# Mutating a minibinder against a RidA family protein

The target is a RidA family protein from Bacteroidota, possibly a single domain of it.

Target sequence: MTRIGVWVCFVLFLFTTSACNNNNDRKEYSDQKSTGAKHKWHWDNEHRQNEDAGYAQVVKVGNMLYISGIPTEDLSPKGIDQVYRALGKCLMANGASFADVVKETLYTTDIETMKKYNDVRKKFYKGDFPAATWVQISRLYEPDCKLEVELIAQLTDGK

The binder is an 84-residue helical miniprotein.

Starting binder sequence: DLDAFLASLTPEQRAAFAAFRAAAENIDPDEDPDDTILDFSLGNMPPDASGNADPEEIGAAFEKLGREHYFFLRDFLEEARRRR

A model of the two together, with the target as the first chain:
Amino acid sequence: MTRIGVWVCFVLFLFTTSACNNNNDRKEYSDQKSTGAKHKWHWDNEHRQNEDAGYAQVVKVGNMLYISGIPTEDLSPKGIDQVYRALGKCLMANGASFADVVKETLYTTDIETMKKYNDVRKKFYKGDFPAATWVQISRLYEPDCKLEVELIAQLTDGK
Amino acid sequence: DLDAFLASLTPEQRAAFAAFRAAAENIDPDEDPDDTILDFSLGNMPPDASGNADPEEIGAAFEKLGREHYFFLRDFLEEARRRR
């Protein structure tokens, strides 16, 4: 029936909109005191992400960036590297770098492999590590995915 | 334009951009420009691109350059690709 979407985890970045995002009460007086309007960023193929899957890759509110998880089915050093390179592109396109990351959350089906290859990830932070949570889970949204990483970053006054 | 851009940079950032500019002359037209920018911020660059400078110092300056001027750098690489 269907074309086999072998790289669904890599290509679509399908992070279904979580039901817990229905209550957006993050604003108090955003309109008069801050640049609190939401600014959204998507990959170049935004039709799939925005219209079909219903999420933004990055949401910027004030000086905070909320970056949707990047998944992979590939837990080799190369696959982990590609996850962090994709996160890096999200950061750069929105005025940030890994030095601006304040929180990393890492979900994996194989925590021992991720601990073994931690150096692949560490190089991106260049010694300035964020707050981090790493958990092993039974399953990601796409059944063949084995890792998903999301970030929160705080922009500083850049030039 | 390029003169205004260079005038806005610190000396360290100018050195980092010079390394980036030199690498752009040999860019693989199929390479994603974002990977090139990210590699420079990590200190991952061809040895000749950094000259006598420490690649880690170039990478640190480039990280700030990339935060402040990402779209200029991306456009710069895209233009270099089009000339091939």

The site centers on a target helix bearing Arg85, Lys89, Met92 and Ala93, with Ser97, Phe124 and Lys126 nearby. The binder approaches it with its third, fourth and fifth helices. Nothing here is measured in a lab; every structure and every outcome is computed. Mutations always refer to the binder, and each design is built from and compared with the current lead, initially the starting binder.

1. L42H replaces a third-helix leucine resting against the target's Phe124 and Lys126. It is predicted to destabilize the complex greatly, and no reliable binding arrangement emerges. A polar ring probably suits this greasy contact less well than leucine does.

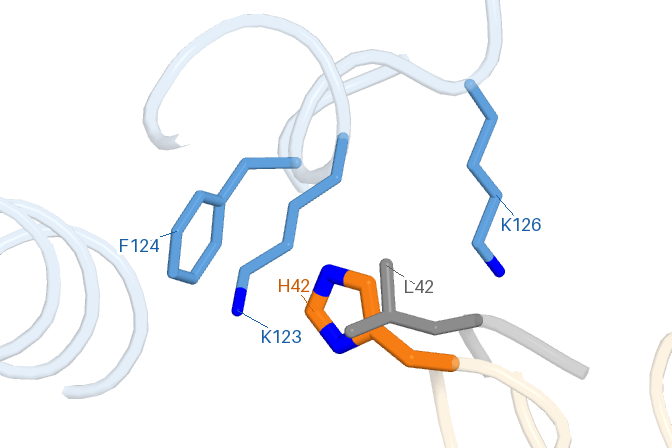
L42H near the target's Lys123, Phe124 and Lys126, with the old side chain gray, the new one orange and target residues blue. Each close-up shows one of several predicted models, with close polar atoms joined by dashes; the text goes by what most predictions agree on, which may be fewer bonds.

2. G66D changes a loop glycine that has no consistent target contact. The complex is predicted to be more stable, making this the current lead. Asp66 makes no lasting contact either, but the binder resettles, bringing its Leu38 against the target's Met92 and its Arg67 against Asn94. The benefit may come indirectly, through loop shape.

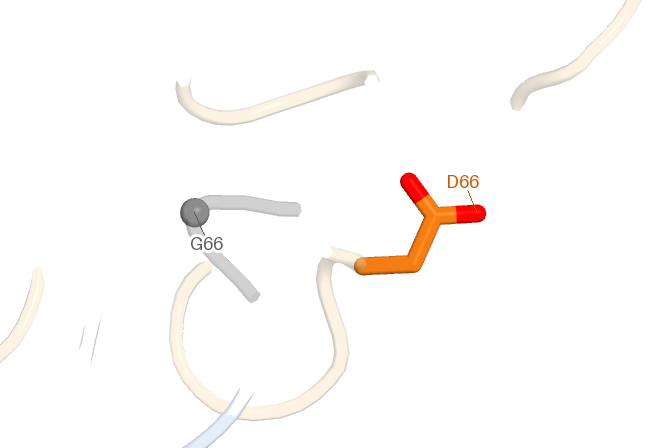
G66D, with the old binder overlaid on the new pose and no target residue close enough to draw.

3. S41M alters a third-helix serine with a backbone hydrogen bond to the target's Lys126. This is predicted to stabilize the complex and is carried forward. Met41 keeps the bond and also reaches the target's Met92, so added hydrophobic contact is the likely reason.

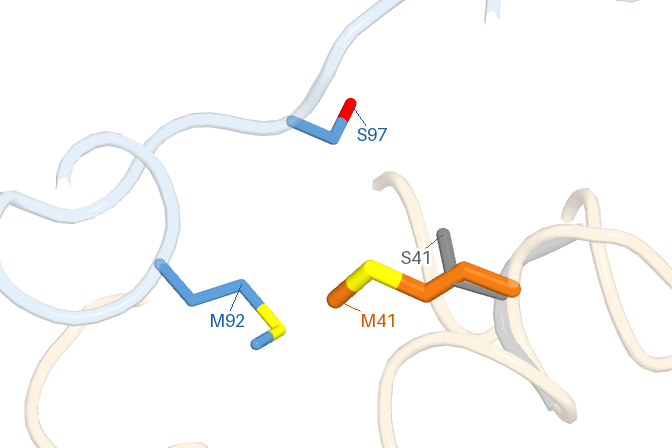
S41M near the target's Met92 and Ser97, with the old binder overlaid on the new pose.

4. L42H returns on the current lead, where Leu42 still lies against the target's Phe124 and Lys126. Again a large destabilization is predicted. This time the histidine touches both residues, though the binder shifts. Occupying the spot is apparently not enough without leucine's shape or nonpolar character.

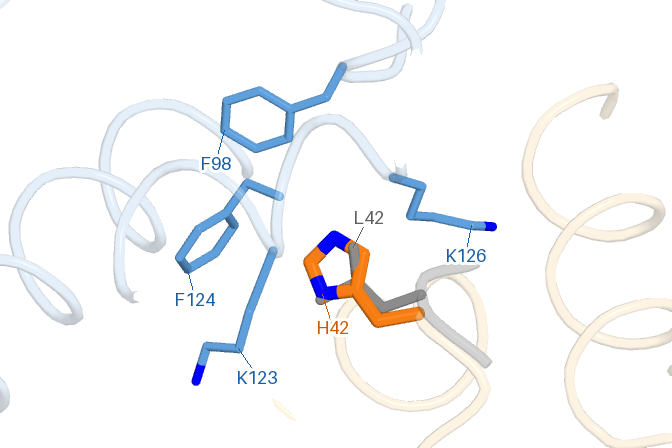
L42H beside the target's Phe98, Lys123, Phe124 and Lys126.

5. D34Y+L38W puts two aromatic rings on the third helix. Asp34 touches the target's Lys89 and Met92, while Leu38 touches Arg85, Met92 and Phe98. Together they are predicted to destabilize the complex severely, leaving no trustworthy model of the interface. Crowding is plausible, but neither mutation can be blamed separately.

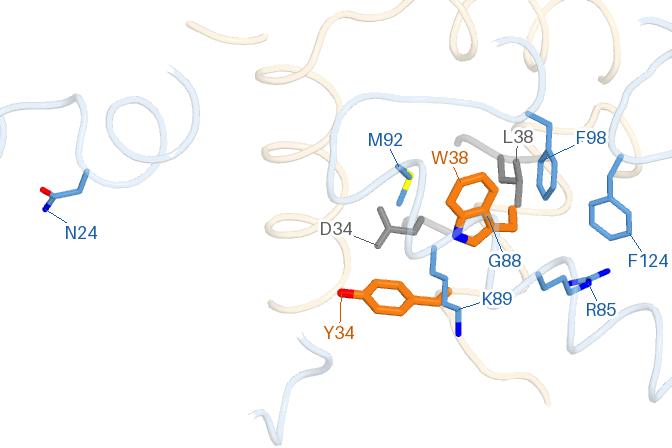
D34Y+L38W among target residues including Arg85, Lys89, Met92 and Phe98.

6. R74K+R82S changes two fifth-helix arginines, of which Arg74 hydrogen-bonds to the target's Asn22 and Arg82 has no regular partner. Predicted stability is about the same, and the current lead stays. Neither replacement holds a target contact, suggesting that the bond to Asn22 is dispensable.

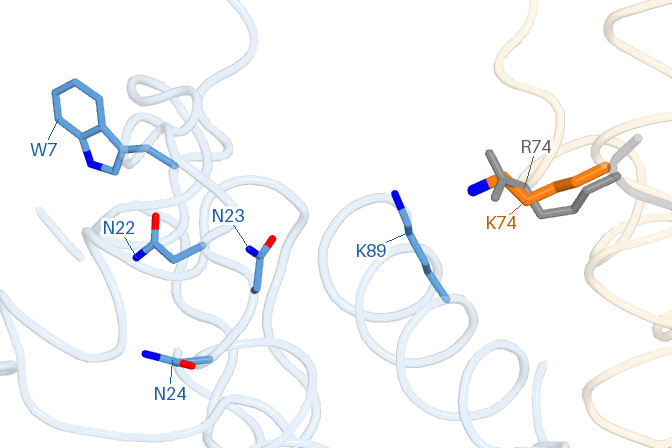
R74K with nearby target residues including Asn22, Asn24 and Lys89.

7. Y70P+F71H replaces adjacent fifth-helix aromatics: Tyr70 covers the target's Met92 and Ala93, and Phe71 meets Asp25. The pair is predicted to destabilize the complex sharply. Pro70 loses the tyrosine's contacts, and His71 only grazes the target's Arg26. Lost packing and proline's tendency to break helices could both contribute, though the two mutations are not separated here.

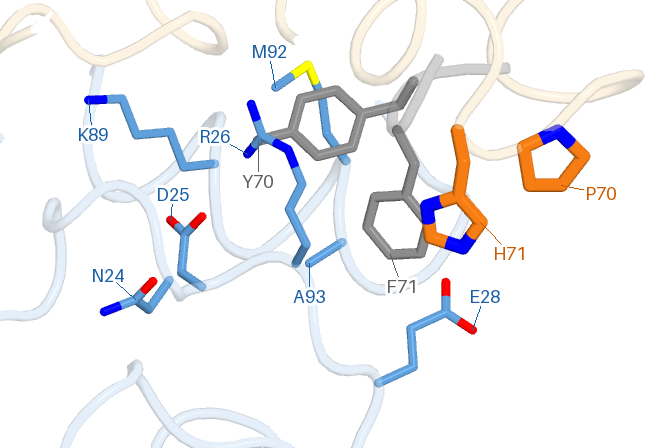
Y70P+F71H near target residues including Asp25, Arg26, Met92 and Ala93.

8. R82M revisits the fifth-helix arginine that lacks a steady target partner. It leaves predicted stability essentially unchanged and is not kept. Met82 finds no partner either, consistent with a position outside the working interface.

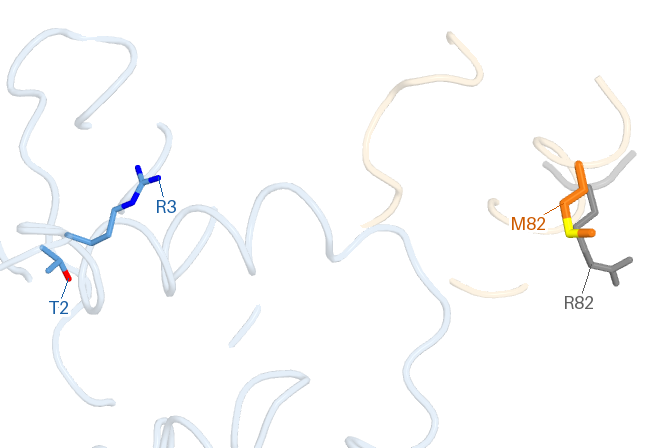
R82M with the target's Thr2 and Arg3.

9. Y70D swaps the ring lying over the target's Met92 and Ala93 for a short acid. A large loss of stability is predicted. The binder moves, and Asp70 forms a salt bridge with the target's Lys159 instead. That charge pair apparently cannot replace the ring's cover of a nonpolar patch.

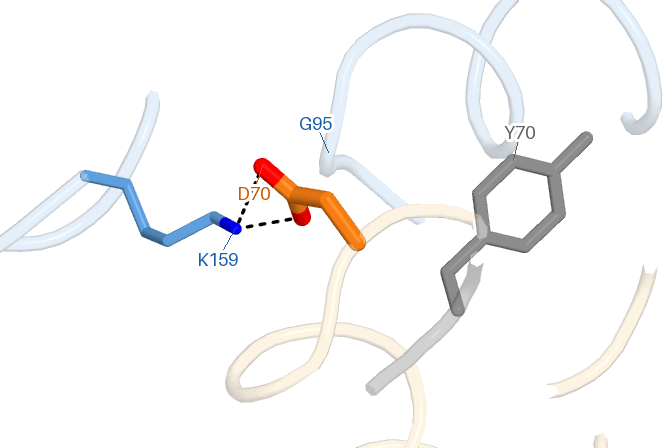
Y70D near the target's Gly95 and Lys159, with the old binder overlaid on the new pose.

10. M45P+F71Y changes a loop methionine without steady target contact and the phenylalanine touching the target's Asp25. The combination is predicted to stabilize the complex and becomes the current lead. As the binder adjusts, Tyr71 settles against the target's Arg26 and Ala93, while Pro45 has no lasting contact. Better ring placement or a stiffer loop could be responsible; this design cannot distinguish them.

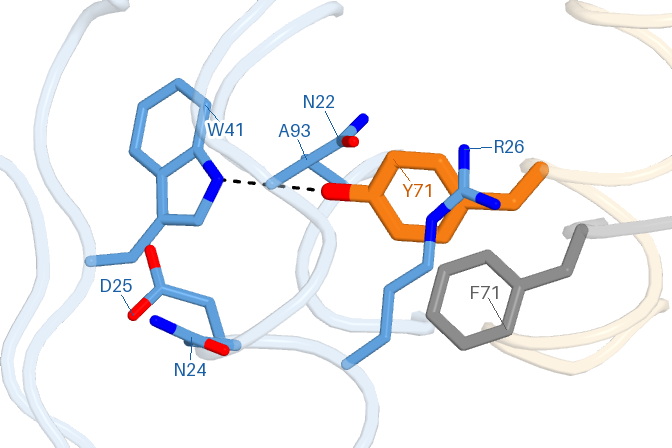
F71Y among target residues including Asp25, Arg26, Trp41 and Ala93.

11. D34W replaces an aspartate that now leans on the target's Lys89 and forms a salt bridge with it. The predicted effect is neutral, so the current lead stands. Trp34 touches the target's Lys89, Met92 and Ala93, perhaps trading charge pairing for packing. Since a large ring fits here, Leu38's replacement becomes the stronger suspect in design 5.

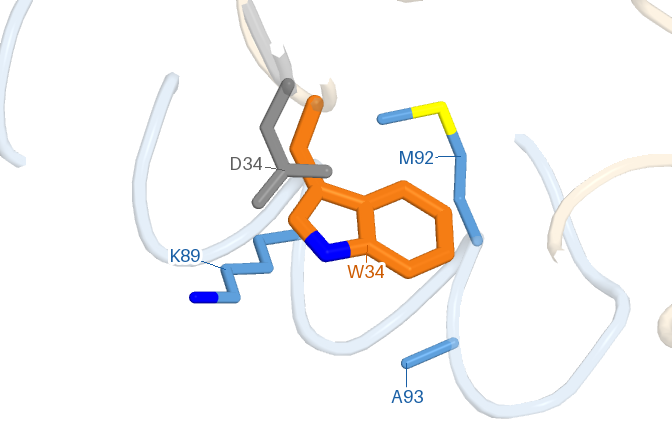
D34W beside the target's Lys89, Met92 and Ala93.

12. R67N shortens a fifth-helix arginine that spans the target's Arg26, Tyr29, Ala93 and Asn94 and hydrogen-bonds to the Ala93 backbone. This is predicted to destabilize the complex. Asn67 retains only the Asn94 contact, probably because it lacks the reach to bridge the two target segments.

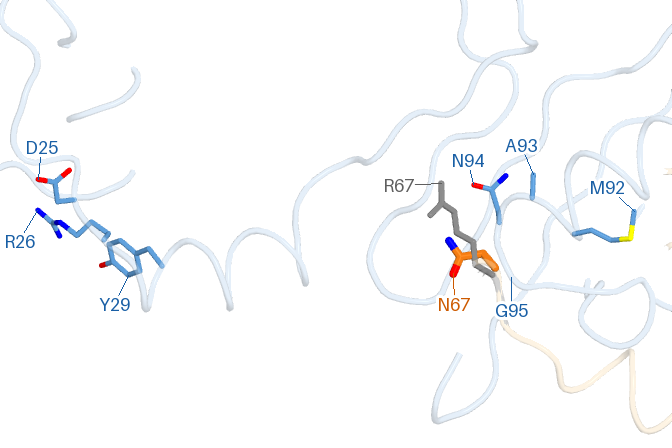
R67N near target residues including Arg26, Tyr29, Ala93 and Asn94.

13. G59E adds an acidic side chain to the fourth helix, where glycine just brushes the target's Lys126. The complex is predicted to be far less stable. Glu59 does form a salt bridge with that lysine, but the binder's Leu38 loses the target's Phe98, and its Arg67 loses Tyr29. The added bulk may disturb the wider fit, although the contacts do not settle the cause.

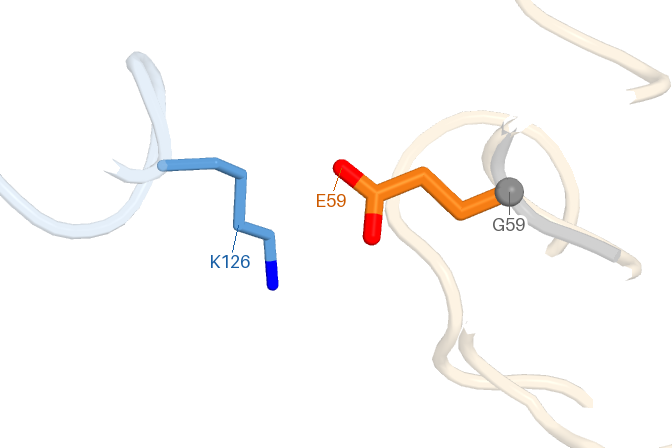
G59E beside the target's Lys126.

14. D35N removes the charge from a third-helix aspartate salt-bridged to the target's Arg85. Little change in stability is predicted, and aspartate stays. Asn35 makes only marginal contact with Arg85, so this bridge seems expendable, perhaps because the binder's Asp39 also pairs with that arginine.

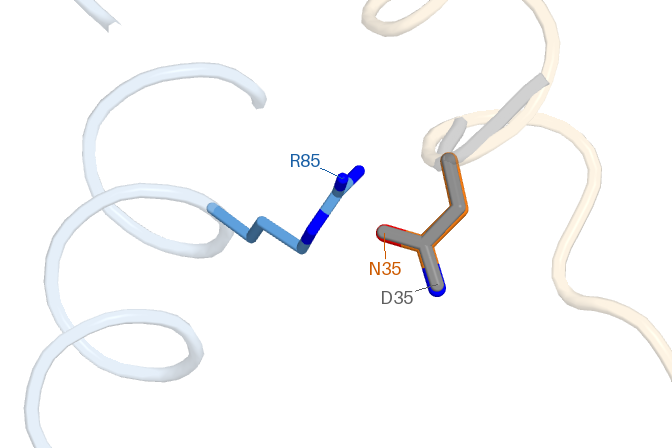
D35N beside the target's Arg85.

15. L38W+R67Q alters two well-connected residues. Leu38 nestles among the target's Arg85, Met92, Phe98 and Phe124, while Arg67 reaches from Arg26 and Tyr29 to Ala93 and Asn94. The pair is predicted to destabilize the complex strongly. Trp38 loses Met92, as do the binder's Ile37 and Met41, and Gln67 makes only hydrogen bonds to the backbone of the target's Met92 and Ala93. Excess bulk at one position and shorter reach at the other may both matter.

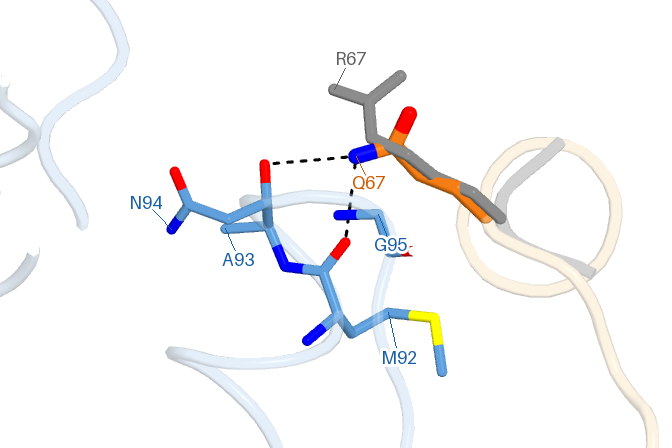
R67Q near the target's Met92, Ala93, Asn94 and Gly95, with the old binder overlaid on the new pose.

16. Y71F restores phenylalanine where tyrosine rests on the target's Arg26 and Ala93. Predicted stability holds roughly level, and the current lead keeps tyrosine. Phe71 makes the same contacts, so the hydroxyl appears unnecessary. Because Pro45 remains, this points to M45P as the likelier source of the gain in design 10.

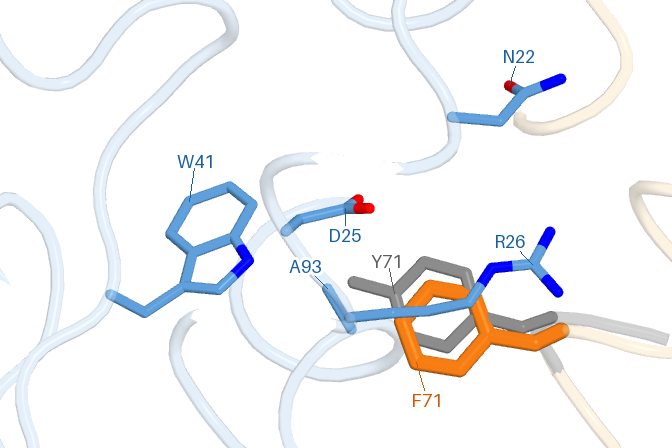
Y71F among target residues including Arg26, Trp41 and Ala93.

17. L38F+L65V changes the leucine set among the target's Arg85, Met92, Phe98 and Phe124, plus a loop leucine that skims Gly95. A steep drop in stability is predicted. Phe38 trades the target's two phenylalanines for Gly88 and Lys89, and Val65 has no steady contact. A poor fit for rings at position 38 would match designs 5 and 15, though all three carry a second mutation.

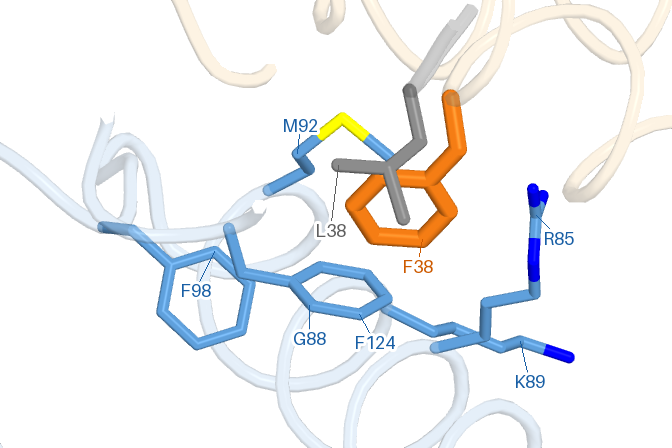
L38F among target residues including Gly88, Lys89, Phe98 and Phe124.

18. D35Y puts a ring in place of the aspartate paired with the target's Arg85. It is predicted to destabilize the complex greatly, and no dependable binding arrangement is found. Since neutral asparagine is tolerated here, bulk is a likelier cause than lost charge.

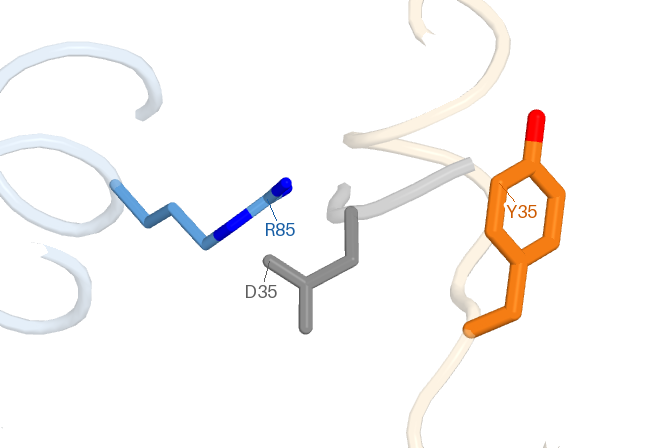
D35Y near the target's Arg85, with the variant overlaid on the earlier design's pose.

The best design overall is design 10, carrying S41M+M45P+G66D+F71Y. Its interface is modelled with confidence, and its complex is predicted to be much more stable than the starting one.

Final binder sequence: DLDAFLASLTPEQRAAFAAFRAAAENIDPDEDPDDTILDFMLGNPPPDASGNADPEEIGAAFEKLDREHYYFLRDFLEEARRRR

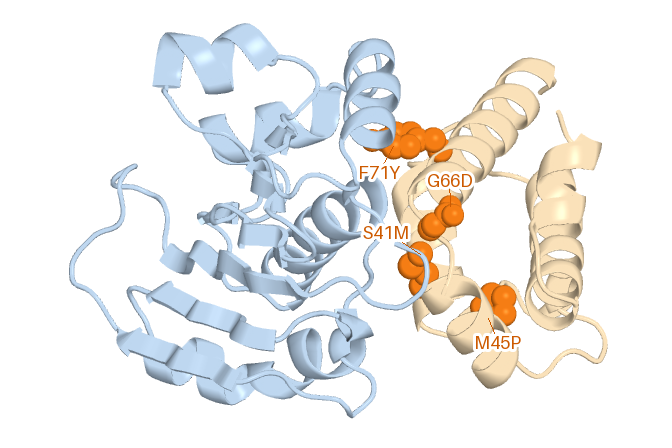
The whole final complex, with the target pale blue, the binder pale orange and side chains that differ from the start as orange spheres.

For this target, the predictions favor nonpolar cover of Met92, Ala93, Phe98 and Phe124. On the binder's third helix, that means leucine at 42, methionine at 41 and probably leucine at 38, with Ile37 alongside. On the fifth helix, they favor tyrosine at 70, either phenylalanine or tyrosine at 71, and a long arginine at 67 reaching the target's Tyr29 and Ala93. Asp66 and probably Pro45 seem to help indirectly from the loops.

Acidic binder residues meet the target's Arg85, Lys89 and Lys126, but the bridges from positions 34 and 35 each appear replaceable. Position 34 accepts tryptophan, position 35 suits a small polar side chain, and 74 and 82 tolerate the changes tried. The predictions argue against histidine at 42, tyrosine at 35, a shortened side chain at 67 and, less certainly, aromatics at 38. They also disfavor glutamate at 59 and aspartate at 70, even though each makes a new salt bridge.